The target is the ancillary SecYEG translocon subunit from Gammaproteobacteria, possibly a single domain of it: MADDDEQLEAIKNWWKENGTSFVVTLVVAVAGIFGYQAWQNQQESSADQASVIYEDLVEAVVNDSPLQALSDDDISTGRFLAGRLQDEYGSTGYARLGTLLLAKLSVEAGDLAGAEKELRWILDNGVDASLEPIVRLRLARVLLAQDETDAAYDVVTVLSEESAFASSIAEVRGDIALAQGDERGAYDAYLRATEALPENSPSPLLEMKRDNLSPADVSVASEDS

The starting design is a 63-residue minibinder: MSLLEKLRKAADDDGDDDGIILFHKLAVFPGDDPREMLAFIKENYPDVYDKYSKIINEYYRSQ

Folding the sequences together gives this model.
Amino acid sequence: MADDDEQLEAIKNWWKENGTSFVVTLVVAVAGIFGYQAWQNQQESSADQASVIYEDLVEAVVNDSPLQALSDDDISTGRFLAGRLQDEYGSTGYARLGTLLLAKLSVEAGDLAGAEKELRWILDNGVDASLEPIVRLRLARVLLAQDETDAAYDVVTVLSEESAFASSIAEVRGDIALAQGDERGAYDAYLRATEALPENSPSPLLEMKRDNLSPADVSVASEDS
Amino acid sequence: MSLLEKLRKAADDDGDDDGIILFHKLAVFPGDDPREMLAFIKENYPDVYDKYSKIINEYYRSQ
């Protein structure tokens, strides 16, 4: 009986001394939980909205007919929708995917400077690890097409040929070596790219680039020219 | 029909919602050379690559 009364009195005294701090701490913790949940719900809603714009972008610029070039209107629509993704949903993965598609369209339209700008935007805005090899490979090819060979070399330096991208990485490194005038290095890189091809996955253009640099062919071509 | 279109159809026919979502994102890859698309799937979604490996192998056999 006295022990129960002492315990109750101790609880009352603790509350008198600590009740305000306890309640304030609890309120702050609950507000923090709701703040985190609200932030997370906004991110999910943003990604859902961005996915709709991305699908509209795909519908506008990805034709089922490979014989028809995109019109200037289709390209303008694609540029507008990708711009919306960048400006309104720039933190989403769909903004990065839409930008990658715009870079592809820019290359197809002959706008290499525009393609470079878009690919650099992806790298500057937190490229996903899953997309980074693709973005860097495309950027290197765009830089090579502009004769920016040193920049292309720098962009792919970080990539590892110990991945499923080994063949593509080795091929681009061969293209860079060739642009640097290193024909032996280019041949060796194209050979690595060939050896890294998945089984039953022929690449005629790669084989042509490698065969054009065969030591016997290079020796004969130099002599006859 | 491109390999991506074949993969989308297979995922839709099987009711593979995760595959449907993934393959819609892959429109960024060129349709006439799937090499980089397949590298992306193999590197980042190996279970998906294995699930659809028969379709992938049949595509290359027909080339």

The site is mostly helical. It offers nonpolar target residues such as V58, L97, L101, L131, I134 and F165, alongside charged ones such as D64, R138 and R141. The starting binder meets it mainly through helices 2 and 3. Every structure and binding effect here is computed, not measured. Each round tests a variant against the baseline, the best design up to that point.

Round 1 changes K to F at position 25, in helix 2. The lysine lies against target Y94 and L97, and its backbone hydrogen-bonds to Y54. Which should bind more strongly, variant or baseline?

Result: The baseline is predicted to be far stronger. Of those three partners, F25 keeps only L97. A rigid ring probably fits this spot less well than a flexible, charged chain.

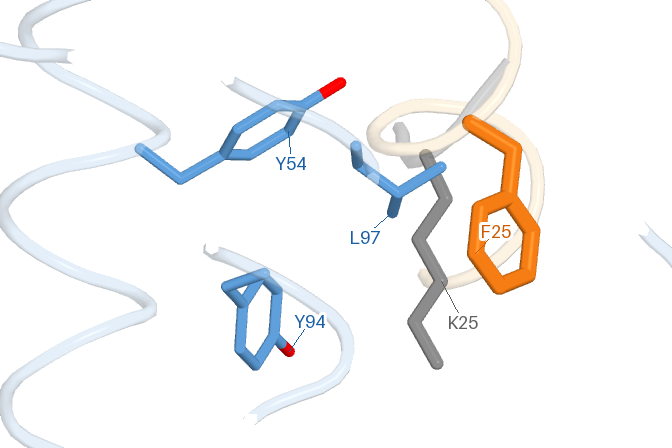
K to F at position 25 near target Y54, Y94 and L97, with the old side chain gray, the new one orange and target residues blue. Only one of the repeated predictions is pictured each time, with dashes for its possible hydrogen bonds; only those that persist from model to model count as bonds in the text.

Round 2 changes K to A at position 42, in helix 3, where the lysine rests on target A164. Could this weaken the interaction?

Result: Unlikely; predicted binding stays similar, and the baseline is kept. The alanine only grazes A164, which suggests that the lysine's contact contributes little.

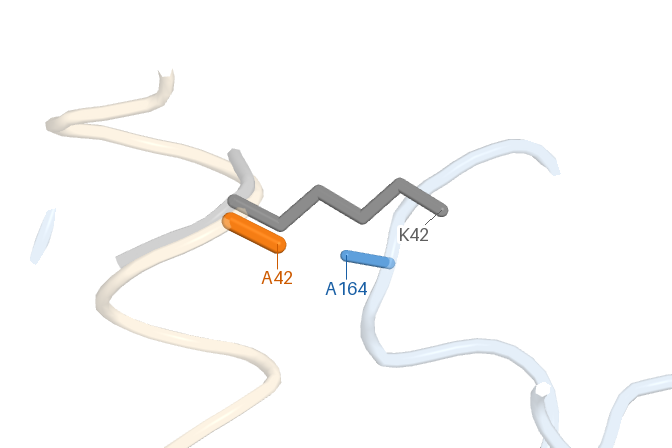
K to A at position 42, beside target A164.

Round 3 changes I to R at position 20, a helix 2 residue with no consistent target partner. Does this enhance binding?

Result: Yes, predicted binding improves greatly, and the variant becomes the baseline. R20 only brushes target S51 and Y94. Elsewhere, binder L4 gains contact with target V62, and binder H24 with target Y54 and E55, while binder K25 and F40 give up some contacts. The benefit may come from this resettling more than from the arginine's own contacts.

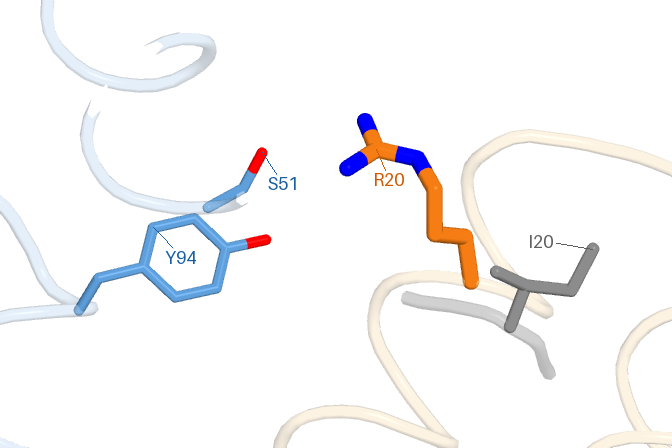
I to R at position 20 near target S51 and Y94, with the old binder overlaid on the new pose.

Round 4 changes P to Y at position 34 and E to M at position 43, both in helix 3. P34 has no regular partner, while E43 hydrogen-bonds to the backbone of target A164. How does the variant rank against the baseline?

Result: The baseline is predicted to bind far more strongly. Y34 finds no partner, and M43 lies against target F165 without the hydrogen bond. Binder L4 and H24 also lose contacts. Losing the glutamate's bond or the proline's rigidity could each be responsible.

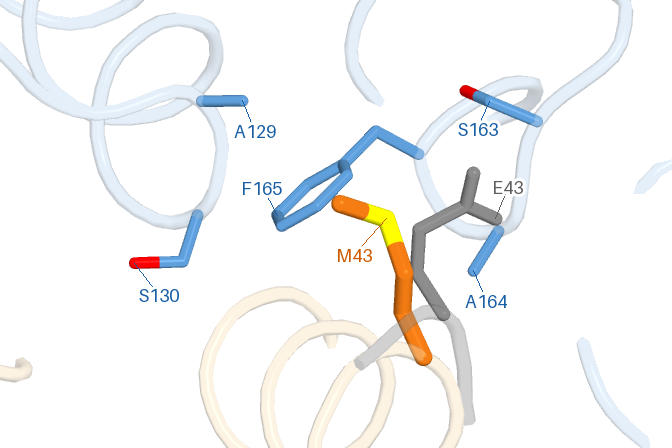
E to M at position 43, with target A129, S130, S163, A164 and F165.

Round 5 changes H to V at position 24 and A to I at position 27, in helix 2. H24 touches and hydrogen-bonds to target Y54, E55 and Y94, and A27 sits against target V58. Could the pair weaken the interaction?

Result: Yes, modelled binding is far weaker. Neither new residue holds onto the target, the binder moves, and its V28 leaves target L97 and L101. Valine cannot make histidine's side-chain hydrogen bonds, and isoleucine may be too bulky, but the effects are not separated.

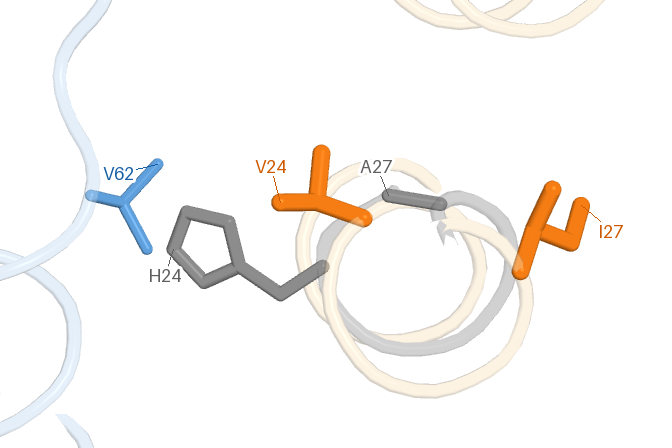
H to V at position 24 and A to I at position 27, with target V62 and the old binder overlaid on the new pose.

Round 6 changes D to E at loop position 33 and F to L at position 40, in helix 3. D33 skims target S203, while F40 rests on target S130 and L131. Does this variant enhance binding?

Result: No, it sharply reduces predicted binding. E33 has no lasting contact, and L40 only grazes target S130, L131, I134 and F165. Leucine may underfill the ring's space, although the loop change could also be costly.

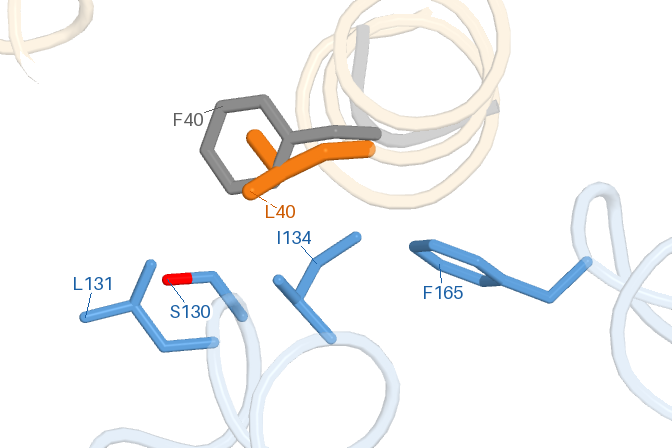
F to L at position 40, among target S130, L131, I134 and F165.

Round 7 changes A to L at position 39, where helix 3 meets target A164 and F165. Which should hold the target more tightly, variant or baseline?

Result: The baseline, by a wide predicted margin. L39 keeps A164 but trades F165 for target P198. The binder repositions, and its H24 loses hydrogen bonds to target E55 and Y94. Alanine probably allows a close approach that leucine obstructs.

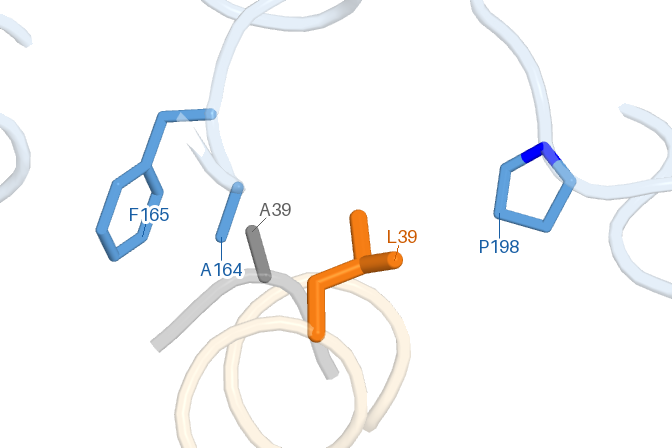
A to L at position 39, with target A164, F165 and P198.

Round 8 changes K to A at position 25 and A to V at position 27. In the baseline, K25 touches target L97 and forms a salt bridge with D128, while A27 meets target V58. Could this weaken the interaction?

Result: Yes, the prediction is much weaker binding. A25 loses both partners. V27 reaches target L101 as well as V58, but the binder shifts and its H24 loses hydrogen bonds. Removing the lysine is a plausible cost, as in round 1, though valine's bulk may contribute.

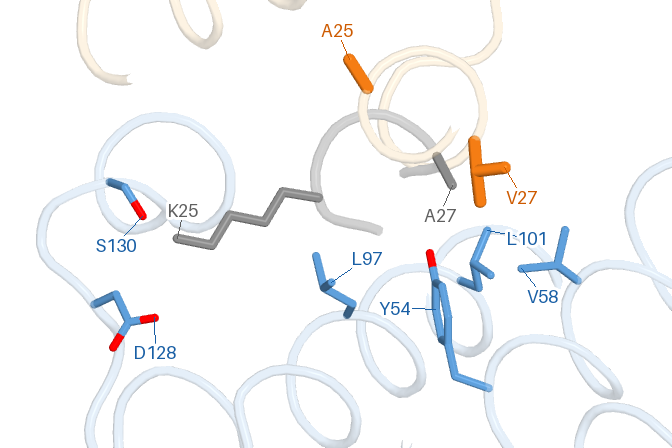
K to A at position 25 and A to V at position 27, with target Y54, V58, L97, L101, D128 and S130.

Round 9 changes L to N at position 3, in helix 1. The leucine's backbone hydrogen-bonds to target D64. Does the change enhance binding?

Result: No, computed binding falls steeply. N3 lacks that bond, and neighbouring L4 loses target V62. Asparagine has the same backbone atoms but favors helices less, so it may unsettle the start of helix 1.

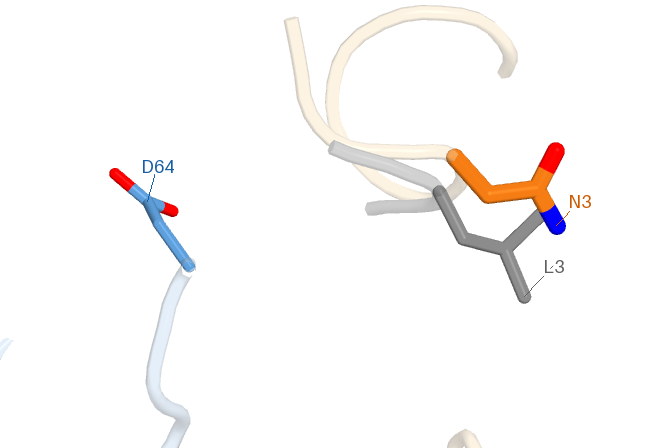
L to N at position 3, with target D64.

Round 10 changes D to Q at position 33, the loop residue that lightly touches target S203. How should variant and baseline rank?

Result: The baseline is expected to bind far more strongly. Q33 has no stable partner, the binder sits differently, and its L4 and H24 lose contacts. The faint S203 contact does not explain so large a loss. Since both longer replacements accompany losses, the short aspartate may help shape the loop.

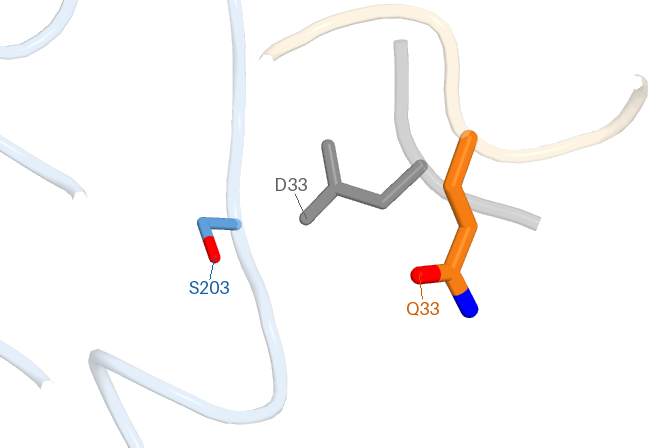
D to Q at position 33, with target S203.

Round 11 changes P to I at loop position 30 and R to N at position 35, in helix 3. P30 touches target V62, and its backbone hydrogen-bonds to K104. R35 forms a salt bridge with target E171, hydrogen-bonds to S167 and lies along L197 and P198. Could these changes weaken the interaction?

Result: Unlikely; they are predicted to strengthen it, and both enter the baseline. I30 keeps proline's contacts and adds target D64, while N35 merely brushes target L197, P198, S201 and P202. Binder D32 gains salt bridges with target K104 and R138, and binder K25 gains a hydrogen bond to target S130. A better-seated loop may outweigh the arginine's lost bonds, but neither change can be credited alone.

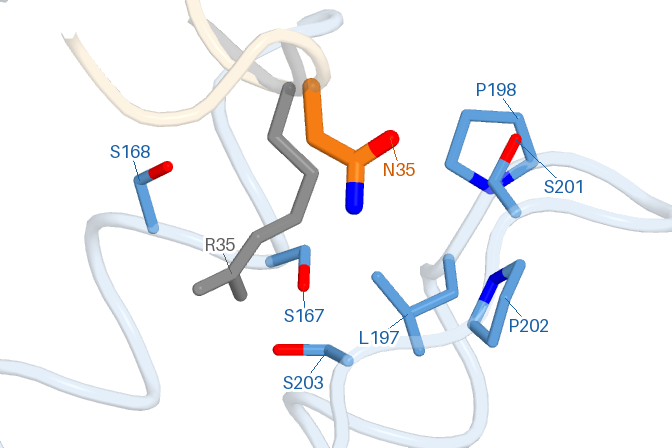
R to N at position 35, with target residues including S167, L197, P198, S201 and P202.

Round 12 changes L to I at position 3 and R to F at position 8, in helix 1. L3 bonds through its backbone to target D64, and R8 forms a salt bridge with target E59. Does this pair enhance binding?

Result: No, predicted binding is greatly reduced. Neither replacement engages the target, the binder moves, and its L4 loses target V58 and V62. Phenylalanine cannot form the salt bridge, and isoleucine branches close to the backbone, so either might loosen this helix's hold.

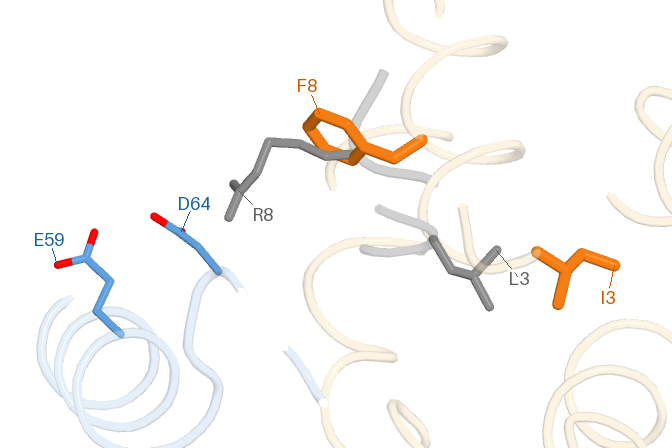
L to I at position 3 and R to F at position 8, with target E59 and D64.

Round 13 changes N to D at position 44, in helix 3, where the asparagine touches target S130. Which should bind more strongly, variant or baseline?

Result: Neither; the predictions look equivalent, and N44 stays. The aspartate is similar in size and touches the same serine, so the added charge seems to matter little.

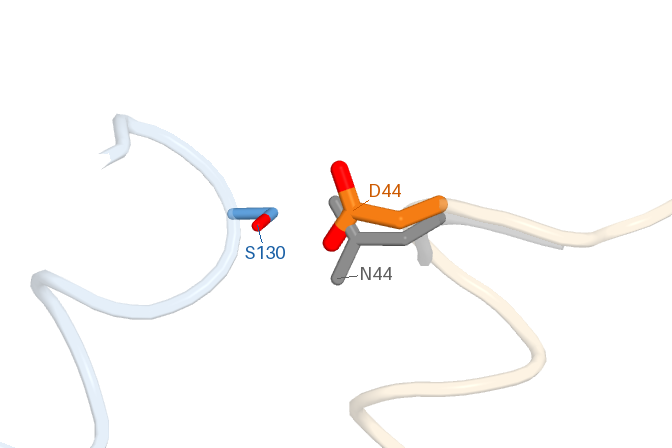
N to D at position 44, beside target S130.

Round 14 changes R to M at position 8 and A to Y at position 39. R8 pairs with target E59, and A39 nestles against target A164 and F165. Could this weaken the interaction?

Result: Yes, predicted binding is far weaker, and the binder cannot be placed reliably enough to read new contacts. Crowding at position 39 would agree with round 7, but methionine also removes the charge needed for the salt bridge.

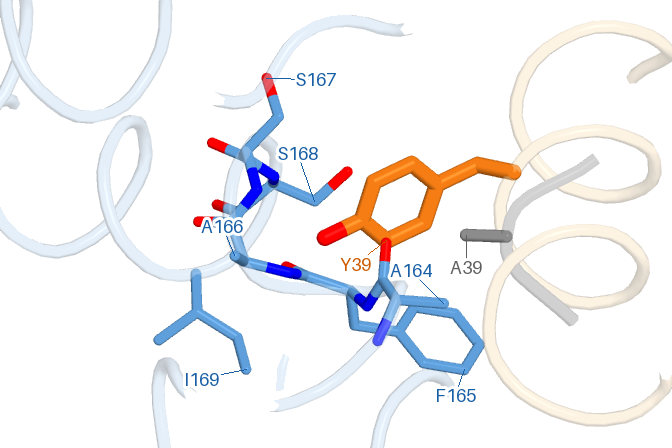
A to Y at position 39, overlaid on the earlier design's pose, with target A164 through I169.

Round 15 changes Y to L at position 49, a helix 4 residue that makes no sustained contact with the target. Does this enhance binding?

Result: No, modelled binding drops sharply. L49 has no target partner either, yet the binder shifts, and its L3 and L4 lose their hold on target D64, V58 and V62. Direct contacts offer no explanation; the tyrosine may support the binder's own fold.

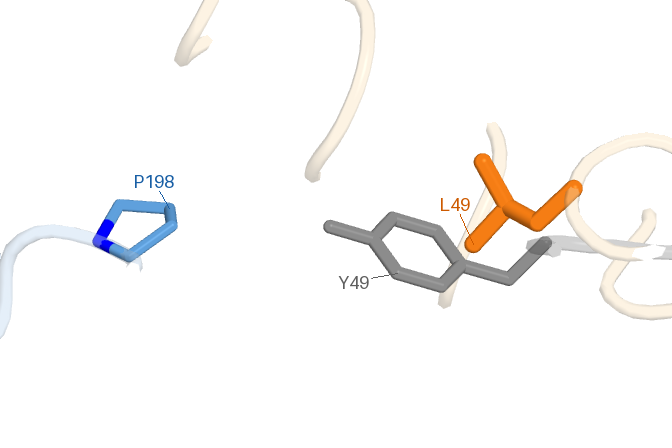
Y to L at position 49, with target P198.

Round 16 changes I to K at position 30. The isoleucine lies against target V62 and D64, with a backbone hydrogen bond to K104. How does the variant rank against the baseline?

Result: The baseline is predicted to bind more strongly. K30 keeps those contacts and even adds a salt bridge with target D64 and a hydrogen bond to the backbone of N63. However, binder R8 loses its bridge to target E59, and binder F29 loses target L131. These losses may outweigh the new polar bonds, which must also compete with water.

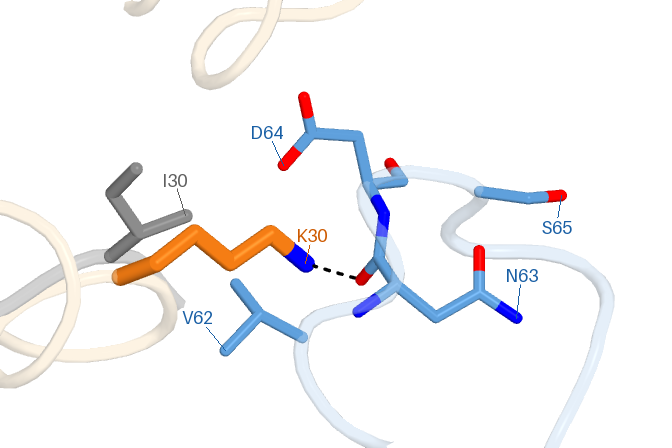
I to K at position 30, with target V62, N63, D64 and S65.

Round 17 changes F to D at position 40, where the phenylalanine now rests on target S130, L131 and F165. Could this weaken the interaction?

Result: Yes, it is predicted to weaken it severely, and no trustworthy bound arrangement emerges. A short, charged side chain is probably a poor substitute for a ring covering a largely nonpolar patch.

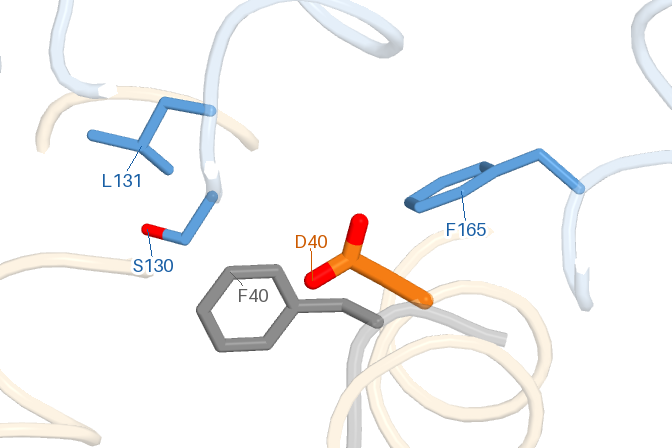
F to D at position 40, overlaid on the earlier design's pose, with target S130, L131 and F165.

Round 18 changes A to F at position 39 and F to M at position 40. Both original residues touch target F165, with A39 also meeting target A164, and F40 meeting target S130 and L131. Does this variant enhance binding?

Result: No, predicted binding is far weaker, and the binder's placement is too uncertain to assign contacts. A ring at position 39 likely crowds the target, while methionine may not replace the flat surface at position 40.

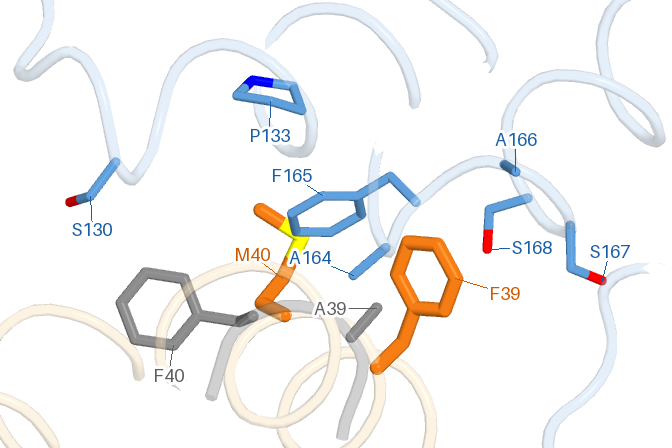
A to F at position 39 and F to M at position 40, overlaid on the earlier design's pose, with target residues including S130, P133, A164 and F165.

The best design overall comes from round 11 and is predicted to bind far more strongly than the start, with a confidently modelled interface. It carries I to R at position 20, P to I at position 30 and R to N at position 35.

Its sequence is: MSLLEKLRKAADDDGDDDGRILFHKLAVFIGDDPNEMLAFIKENYPDVYDKYSKIINEYYRSQ

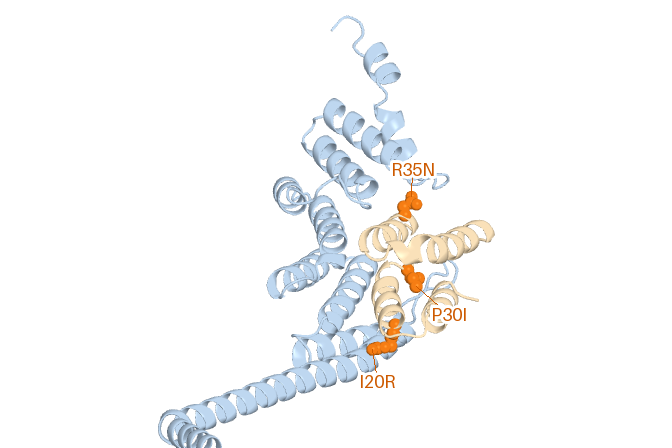
The whole final complex, with the target pale blue, the binder pale orange and side chains that differ from the start as orange spheres.

For this target, the predictions favor a close-fitting nonpolar centre. Binder V28 covers target L97, L100 and L101, and binder F29 covers L131 and I134, though neither is varied. A small A39 and an aromatic F40 suit the surface around target F165. Binder L4, A27 and I30 cover target V58 and V62 between them, and isoleucine is preferred to lysine at position 30.

Around that centre, the favored design matches polar partners: binder H24 with target Y54, E55 and Y94, binder K25 with target D128, and binder R8 with target E59. Among the binder's acids, D32 pairs with target K104 and R138, E36 with target R141, and E43 with the backbone of target A164. Binder L3, R20, D33 and Y49 appear to matter despite little direct side-chain contact, whereas positions 42 and 44 tolerate the replacements tried.

The predictions argue against bulk at position 39, an acid at position 40, a ring at position 25 and a longer side chain at position 33. They also discourage changes that dislodge binder L4 or H24, even when the changed residue gains a contact of its own.